Engineer: How does a small helical binder hold a surface where greasy side chains sit among polar ones, many on loops? Covering the former sheds water favorably, but burying the latter is costly unless they find hydrogen-bond partners. The target is basic phospholipase A2 3 from the krait Bungarus caeruleus.

Target: NLQQFKNMIQCAGTRTWTAYINYGCYCGKGGSGTPVDKLDRCCYTHDHCYNQADSIPGCNPNIKTYSYTCTQPNITCTRTADACAKFLCDCDRTAAICFASAPYNINNIMISASNSCQ

Starting minibinder: GMTTKEVIQELVKYLRKDPEYQEIAEILQSALDNDYKFSPRQQKAAKIMLKYFKKKHKKKEKQ

Folding the sequences together gives this model.
């Protein structure tokens, strides 16, 4: 779920989830256009990963609780037969690791409404 | 209306009221301290964010 993703971000990296609430074209609310940098590409991929969850009945990324562990900085998704839980956990884990490795550029904060994202 | 600098200053004020938002508040404050020129697009987004956080903390200011 959304809170688990926020916790993963803080597990894998040094920034809090709030650094990513409005960054680039895709970090935060979904967007359009070409991702502006590596961090934005992380968010683009994560958005599309969530879009794929639509094919799984009842698989709402904001609400569905999966099981994982954090041994900083490592995230481990718990093995499960629940297809939704496995898929969402993998989406979130991949994004959290991606965020941790990506440079953060102040020029790309709060730009989602701009012509750069069209 | 408020200038871009005034909007960002006010946003930082509300973000700092919540420990979870301390890092984004410090990112924005550092930009202000270094005279960073926020673009019109950043100003628009900041106004939206400010409205949201004002409502959030208006509930918390009641004791």
């Amino acid at each position: 779920n959304l809170q688990q993703f926020k916790n993963m971000i803080q597990c894998a990296g040094t920034r809090t989830w709030t650094a990513y609430i409005n960054y680039g074209c895709y970090c935060g609310k979904g967007g359009s256009g070409t991702p502006v940098d590596k961090l934005d590409r992380c968010c683009y991929t994560h958005d599309h990963c969530y879009n794929q969850a639509d094919s799984i009945p009842g698989c709402n990324p904001n609400i569905k609780t999966y099981s994982y562990t954090c041994t900083q900085p490592n995230i481990t998704c718990t093995r499960t037969a629940d297809a939704c839980a496995k898929f969402l956990c993998d989406c979130d884990r991949t994004a959290a690791i991606c965020f941790a490795s990506a440079p953060y550029n102040i020029n790309n904060i709060m730009i989602s409404a701009s012509n750069s994202c069209q | 209306g408020m200038t871009t600098k005034e909007v960002i200053q006010e946003l930082v004020k509300y973000l700092r009221k919540d420990p979870e938002y301390q890092e984004i508040a410090e990112i924005l404050q550092s930009a202000l301290d270094n005279d960073y020129k926020f673009s019109p697009r950043q100003q628009k987004a900041a106004k939206i964010m400010l409205k949201y956080f004002k409502k959030k903390h208006k509930k918390k200011e009641k004791q």

Analyst: Every structure and outcome here is a computed view of the interface, with no laboratory measurement behind it.

Engineer: The first mutant has asparagine in place of Ile27, in the binder's second helix. How does it fare?

Analyst: It comes out behind in the prediction, so the start remains the working design. Neither version is placed reliably on the target, so contacts cannot explain the difference.

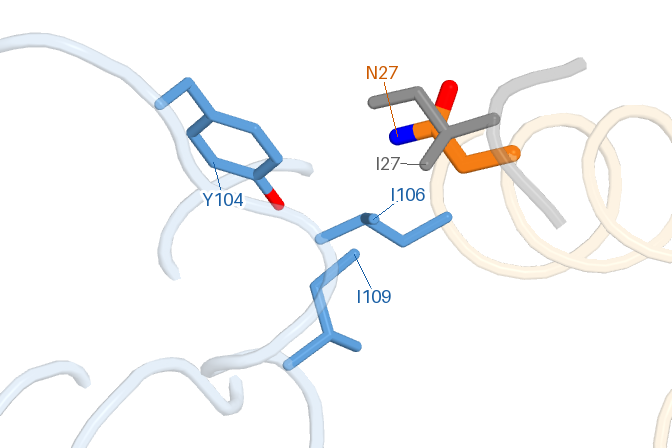
Asparagine in place of Ile27 near target Tyr104, Ile106 and Ile109, with the old side chain gray, the new one orange and target residues blue. Here and below, any dashes link polar atoms that lie close in one sampled model; the text goes by what most predictions agree on, which may be fewer bonds.

Engineer: What about leucine in place of Glu20, in the loop before that helix?

Analyst: Predicted affinity rises, and this becomes the working design. The binder now has a credible pose, with Leu20 against the target's Trp17. An indole ring plausibly suits a hydrocarbon neighbor better than a carboxylate, which prefers to stay hydrated.

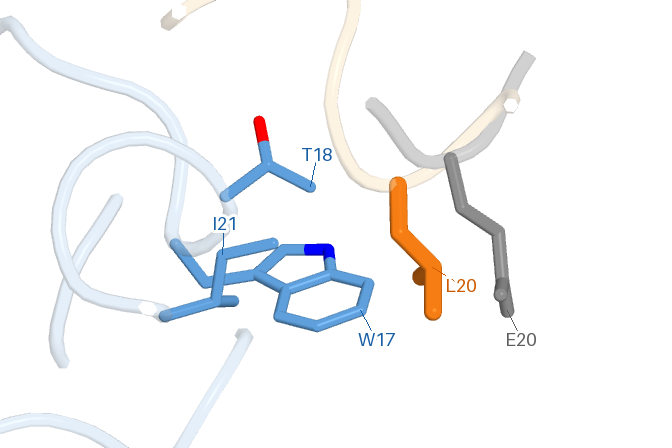
Leucine in place of Glu20 near target Trp17, Thr18 and Ile21, with the old binder overlaid on the new pose.

Engineer: And tryptophan in place of Glu23 in the second helix, with glutamine in place of Met49 in the third?

Analyst: The pair comes out ahead in the prediction and is kept. Glu23 hydrogen-bonds to target Thr16 and Thr18; tryptophan gives up those bonds and spreads across target Arg15, Thr16, Ala19 and Tyr104. Gln49 keeps methionine's contact with target Met110 but loses Ala113. Elsewhere, binder Leu15 and Tyr21 reach Met110 as Leu11 leaves it. Neither swap can take the credit alone.

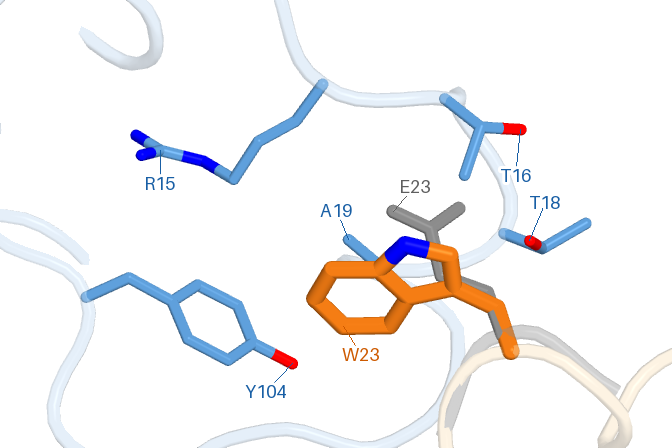
Tryptophan in place of Glu23, with target Arg15, Thr16, Thr18, Ala19 and Tyr104.

Engineer: Take leucine in place of the binder's loop residue Tyr21, plus tyrosine in place of Trp23.

Analyst: Predicted affinity falls, and both are dropped. Tyr21 touches target Ile21, Asn22 and Met110 and hydrogen-bonds to Asn22, whereas leucine reaches only Ile21. The smaller ring at binder position 23 also loses target Tyr104. Either loss could matter.

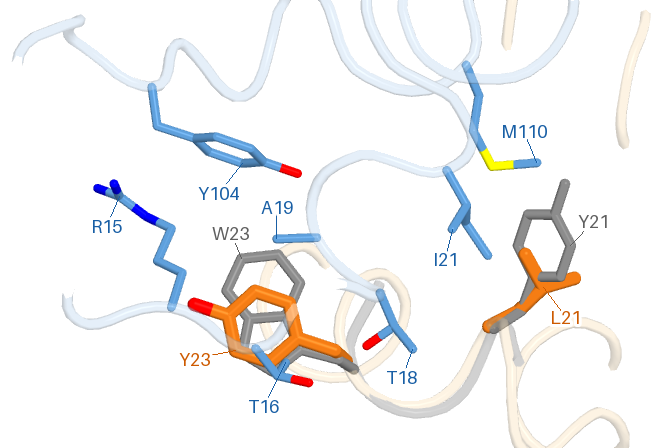
Leucine in place of Tyr21 and tyrosine in place of Trp23, with target Arg15, Thr16, Ala19, Ile21, Tyr104 and Met110.

Engineer: What does glutamate in place of Ala45, in the third helix, do?

Analyst: That mutant comes out far behind in the prediction, so alanine stays. Its methyl group rests on target Ile111, while the glutamate version has no dependable pose. A larger, charged group probably fits poorly against that nonpolar side chain.

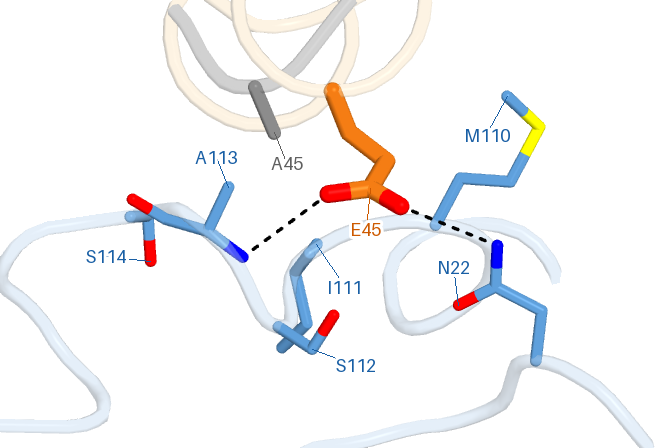
Glutamate in place of Ala45, with target Met110, Ile111, Ser112 and Ala113.

Engineer: How about leucine in place of Trp23, with tryptophan in place of Gln42 in the third helix?

Analyst: Predicted affinity rises, and both join the working design. Of tryptophan's broad footprint, Leu23 retains only target Ala19. Trp42, like glutamine, lies against target Asn107 and hydrogen-bonds to the Ile109 backbone, but the bond to the Ile106 backbone goes. Binder Arg41 gains a bond to the target's Asn107 backbone. The contacts do not clearly explain the gain, though a large ring at 23 appears dispensable.

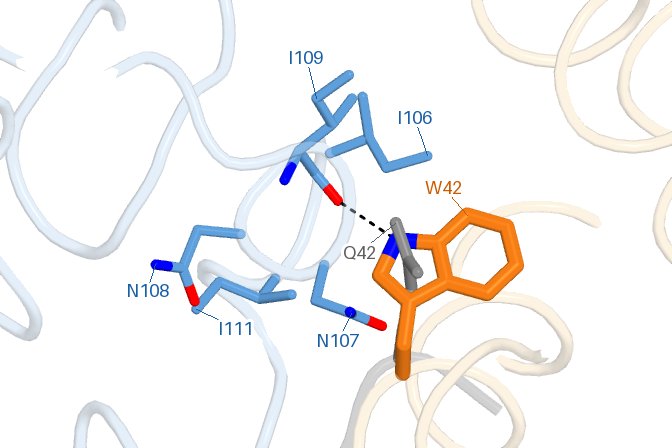
Tryptophan in place of Gln42, with target Ile106, Asn107, Asn108, Ile109 and Ile111.

Engineer: And proline in place of Ile24, in the second helix?

Analyst: Predicted affinity falls sharply, and the swap is discarded. Ile24 nestles against target Ile21 and Met110; with proline, the binder's placement becomes uncertain. Proline has less reach and no backbone amide hydrogen, so it may disturb both packing and helix.

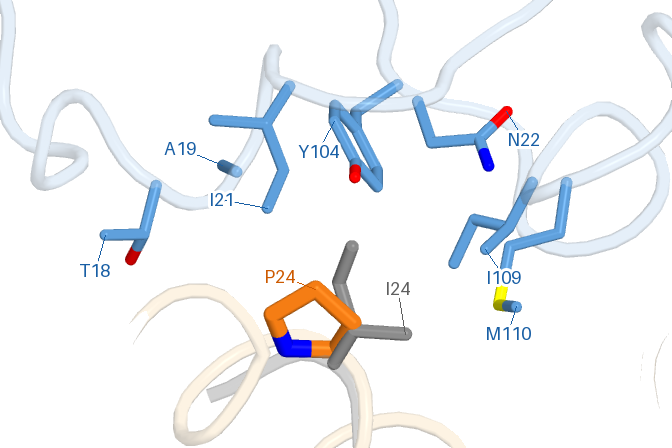
Proline in place of Ile24, with target Ile21, Ile109 and Met110.

Engineer: What happens with tyrosine in place of Arg41, in the third helix?

Analyst: It comes out behind in the prediction, so arginine stays. Arg41 hydrogen-bonds to target Asn108, Ser116 and the Asn107 backbone. Tyrosine lies against target Ile111, Ser114 and Ser116, bonding to the serines. Those contacts apparently do not make up for the lost links to the asparagines.

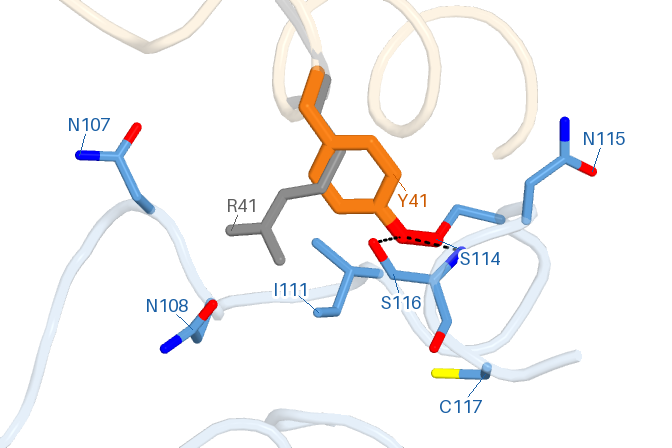
Tyrosine in place of Arg41, with target Asn107, Asn108, Ile111, Ser114 and Ser116.

Engineer: Consider isoleucine in place of Leu15 in the first helix, with leucine in place of Gln49.

Analyst: This mutant lands far behind in the prediction, and neither swap is kept. Leu15 and Gln49 both touch target Met110, but their replacements yield no trustworthy pose. Branching nearer the backbone at 15 or losing the amide at 49 could be responsible.

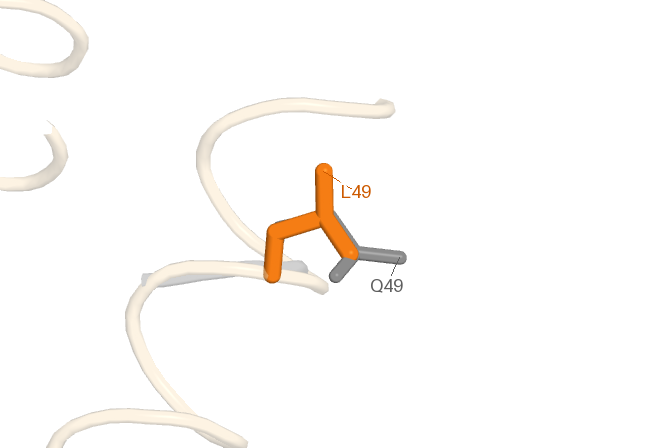
Leucine in place of Gln49, with the old binder overlaid on the new pose.

Engineer: And serine in place of Ile24, with asparagine in place of Lys44 in the third helix?

Analyst: Predicted affinity falls steeply, leaving the working design unchanged. Ser24 keeps target Met110 but loses Ile21. Lys44 only grazes target Asn115, and asparagine finds no lasting partner. Binder Leu23 gains contacts, but Leu20 leaves target Trp17, and Tyr21 loses its packing with target Ile21 and its bond to Asn22. Losing nonpolar bulk at 24 may unsettle that binder loop, although the swaps are not separated.

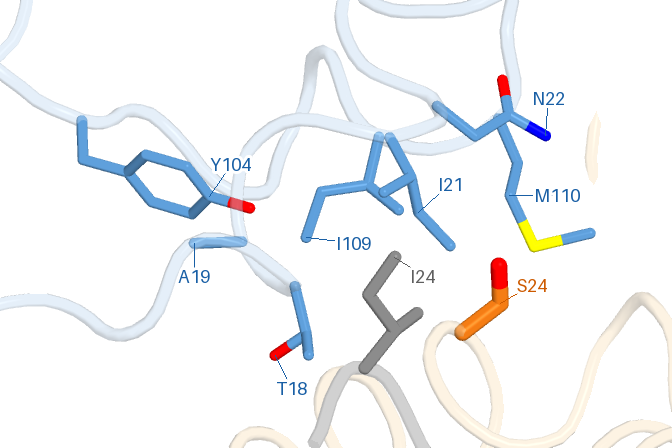
Serine in place of Ile24, with target Thr18, Ile21, Asn22 and Met110.

Engineer: What about phenylalanine in place of Trp42?

Analyst: It comes out ahead in the prediction and is carried forward. Phenylalanine keeps target Asn107 and trades the hydrogen bond to Ile109's backbone for packing against that residue. Binder Ile27 and Ala31 now meet target Ile106, and Ser39 meets target Asn107, though Arg41 loses its backbone bond there. The smaller ring may let its neighbors settle closer.

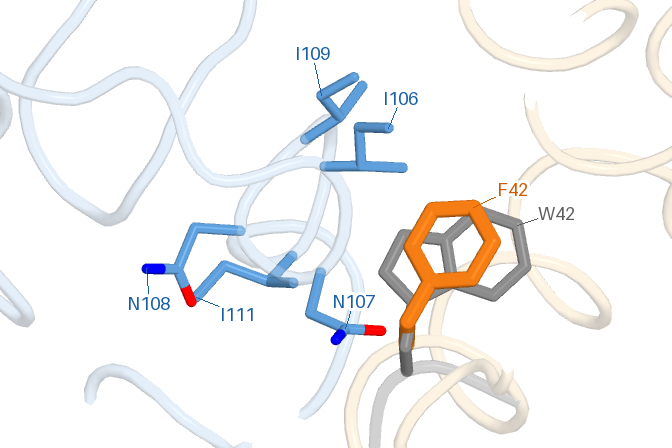
Phenylalanine in place of Trp42, with target Ile106, Asn107 and Ile109.

Engineer: And methionine in place of Gln49, restoring the starting residue?

Analyst: Predicted affinity falls a long way, so glutamine stays. Here Gln49 touches target Met110 and Ala113, while the methionine mutant cannot be placed reliably. Yet Met49 touches those same residues in an earlier design, so the preference may depend on the surrounding swaps. The contacts do not explain it.

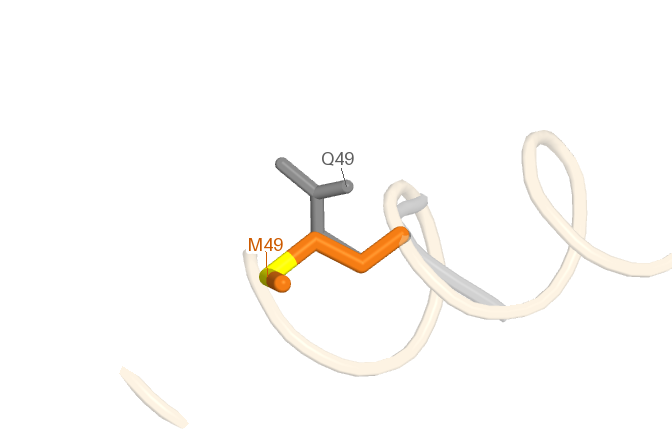
Methionine in place of Gln49, with the old binder overlaid on the new pose.

Engineer: How does methionine in place of Tyr21 fare?

Analyst: The prediction puts it behind, and tyrosine is retained. Methionine still touches target Ile21 but loses the packing and hydrogen bond with Asn22, and binder Ile24, Ala31 and Gln49 also lose contacts. Leucine at 21 misses Asn22 too, suggesting that this spot favors a ring with a polar tip.

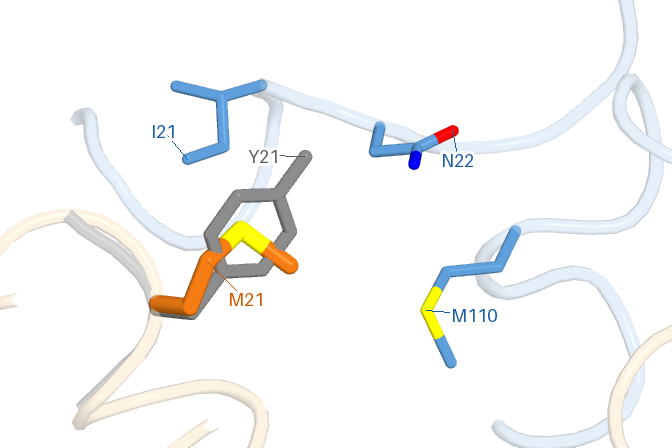
Methionine in place of Tyr21, with target Ile21, Asn22 and Met110.

Engineer: What about tyrosine in place of Leu23, together with tyrosine in place of Phe42?

Analyst: Predicted affinity holds about level, and the working design stands. Tyr23 adds target Thr16 to the Ala19 contact. Tyr42 keeps target Asn107, reaches Ile111 and exchanges packing against Ile109 for a bond to its backbone. Meanwhile, binder Tyr36 and Ser39 lose packing with target Asn107, and Arg41 loses its bond to target Asn108. Gains and losses may cancel.

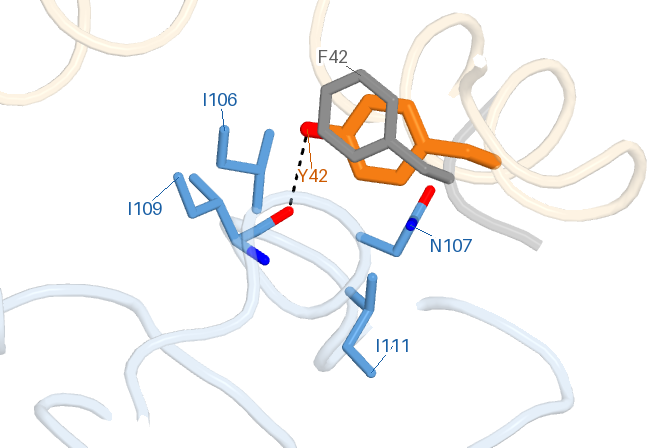
Tyrosine in place of Phe42, with target Ile106, Asn107, Ile109 and Ile111.

Engineer: Which design is best overall?

Analyst: The one carrying Leu20, Leu23, Phe42 and Gln49. It comes out far ahead of the start in the prediction, with a confidently modelled interface.

Final design: GMTTKEVIQELVKYLRKDPLYQLIAEILQSALDNDYKFSPRFQKAAKIQLKYFKKKHKKKEKQ

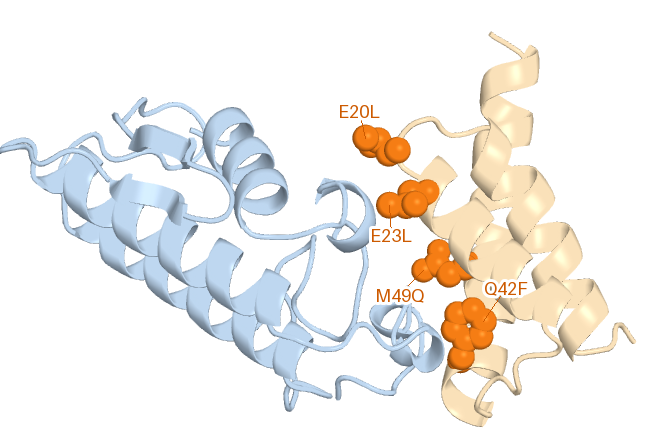
The final complex, with the target pale blue, the binder pale orange and side chains that differ from the start as orange spheres.

Engineer: So what does this target want from a binder?

Analyst: The predictions favor nonpolar cover over two patches. On one, binder Leu20 meets target Trp17, Leu23 meets Ala19, and Tyr21 and Ile24 meet Ile21. On the other, binder Ile27, Ala31, Tyr36 and Phe38 surround target Ile106, Phe42 covers Asn107 and Ile109, and little Ala45 sits on Ile111. Binder Leu15, Gln49 and Phe53 gather around target Met110. Hydrogen bonds complete the fit, from binder Tyr21 to target Asn22, Tyr36 and Ser39 to Asn107, and Arg41 to Asn108.

Single swaps support leucine at 20, tyrosine at 21, isoleucine at 24 and 27, arginine at 41, alanine at 45, phenylalanine over tryptophan at 42 and, in this setting, glutamine at 49. Position 23 seems more tolerant, though it never changes alone. The predictions disfavor glutamate at 20 or 45, proline and probably serine at 24, and methionine at 21 or 49. They favor side chains that fit while preserving their neighbors' contacts, and a larger one is no guarantee of that.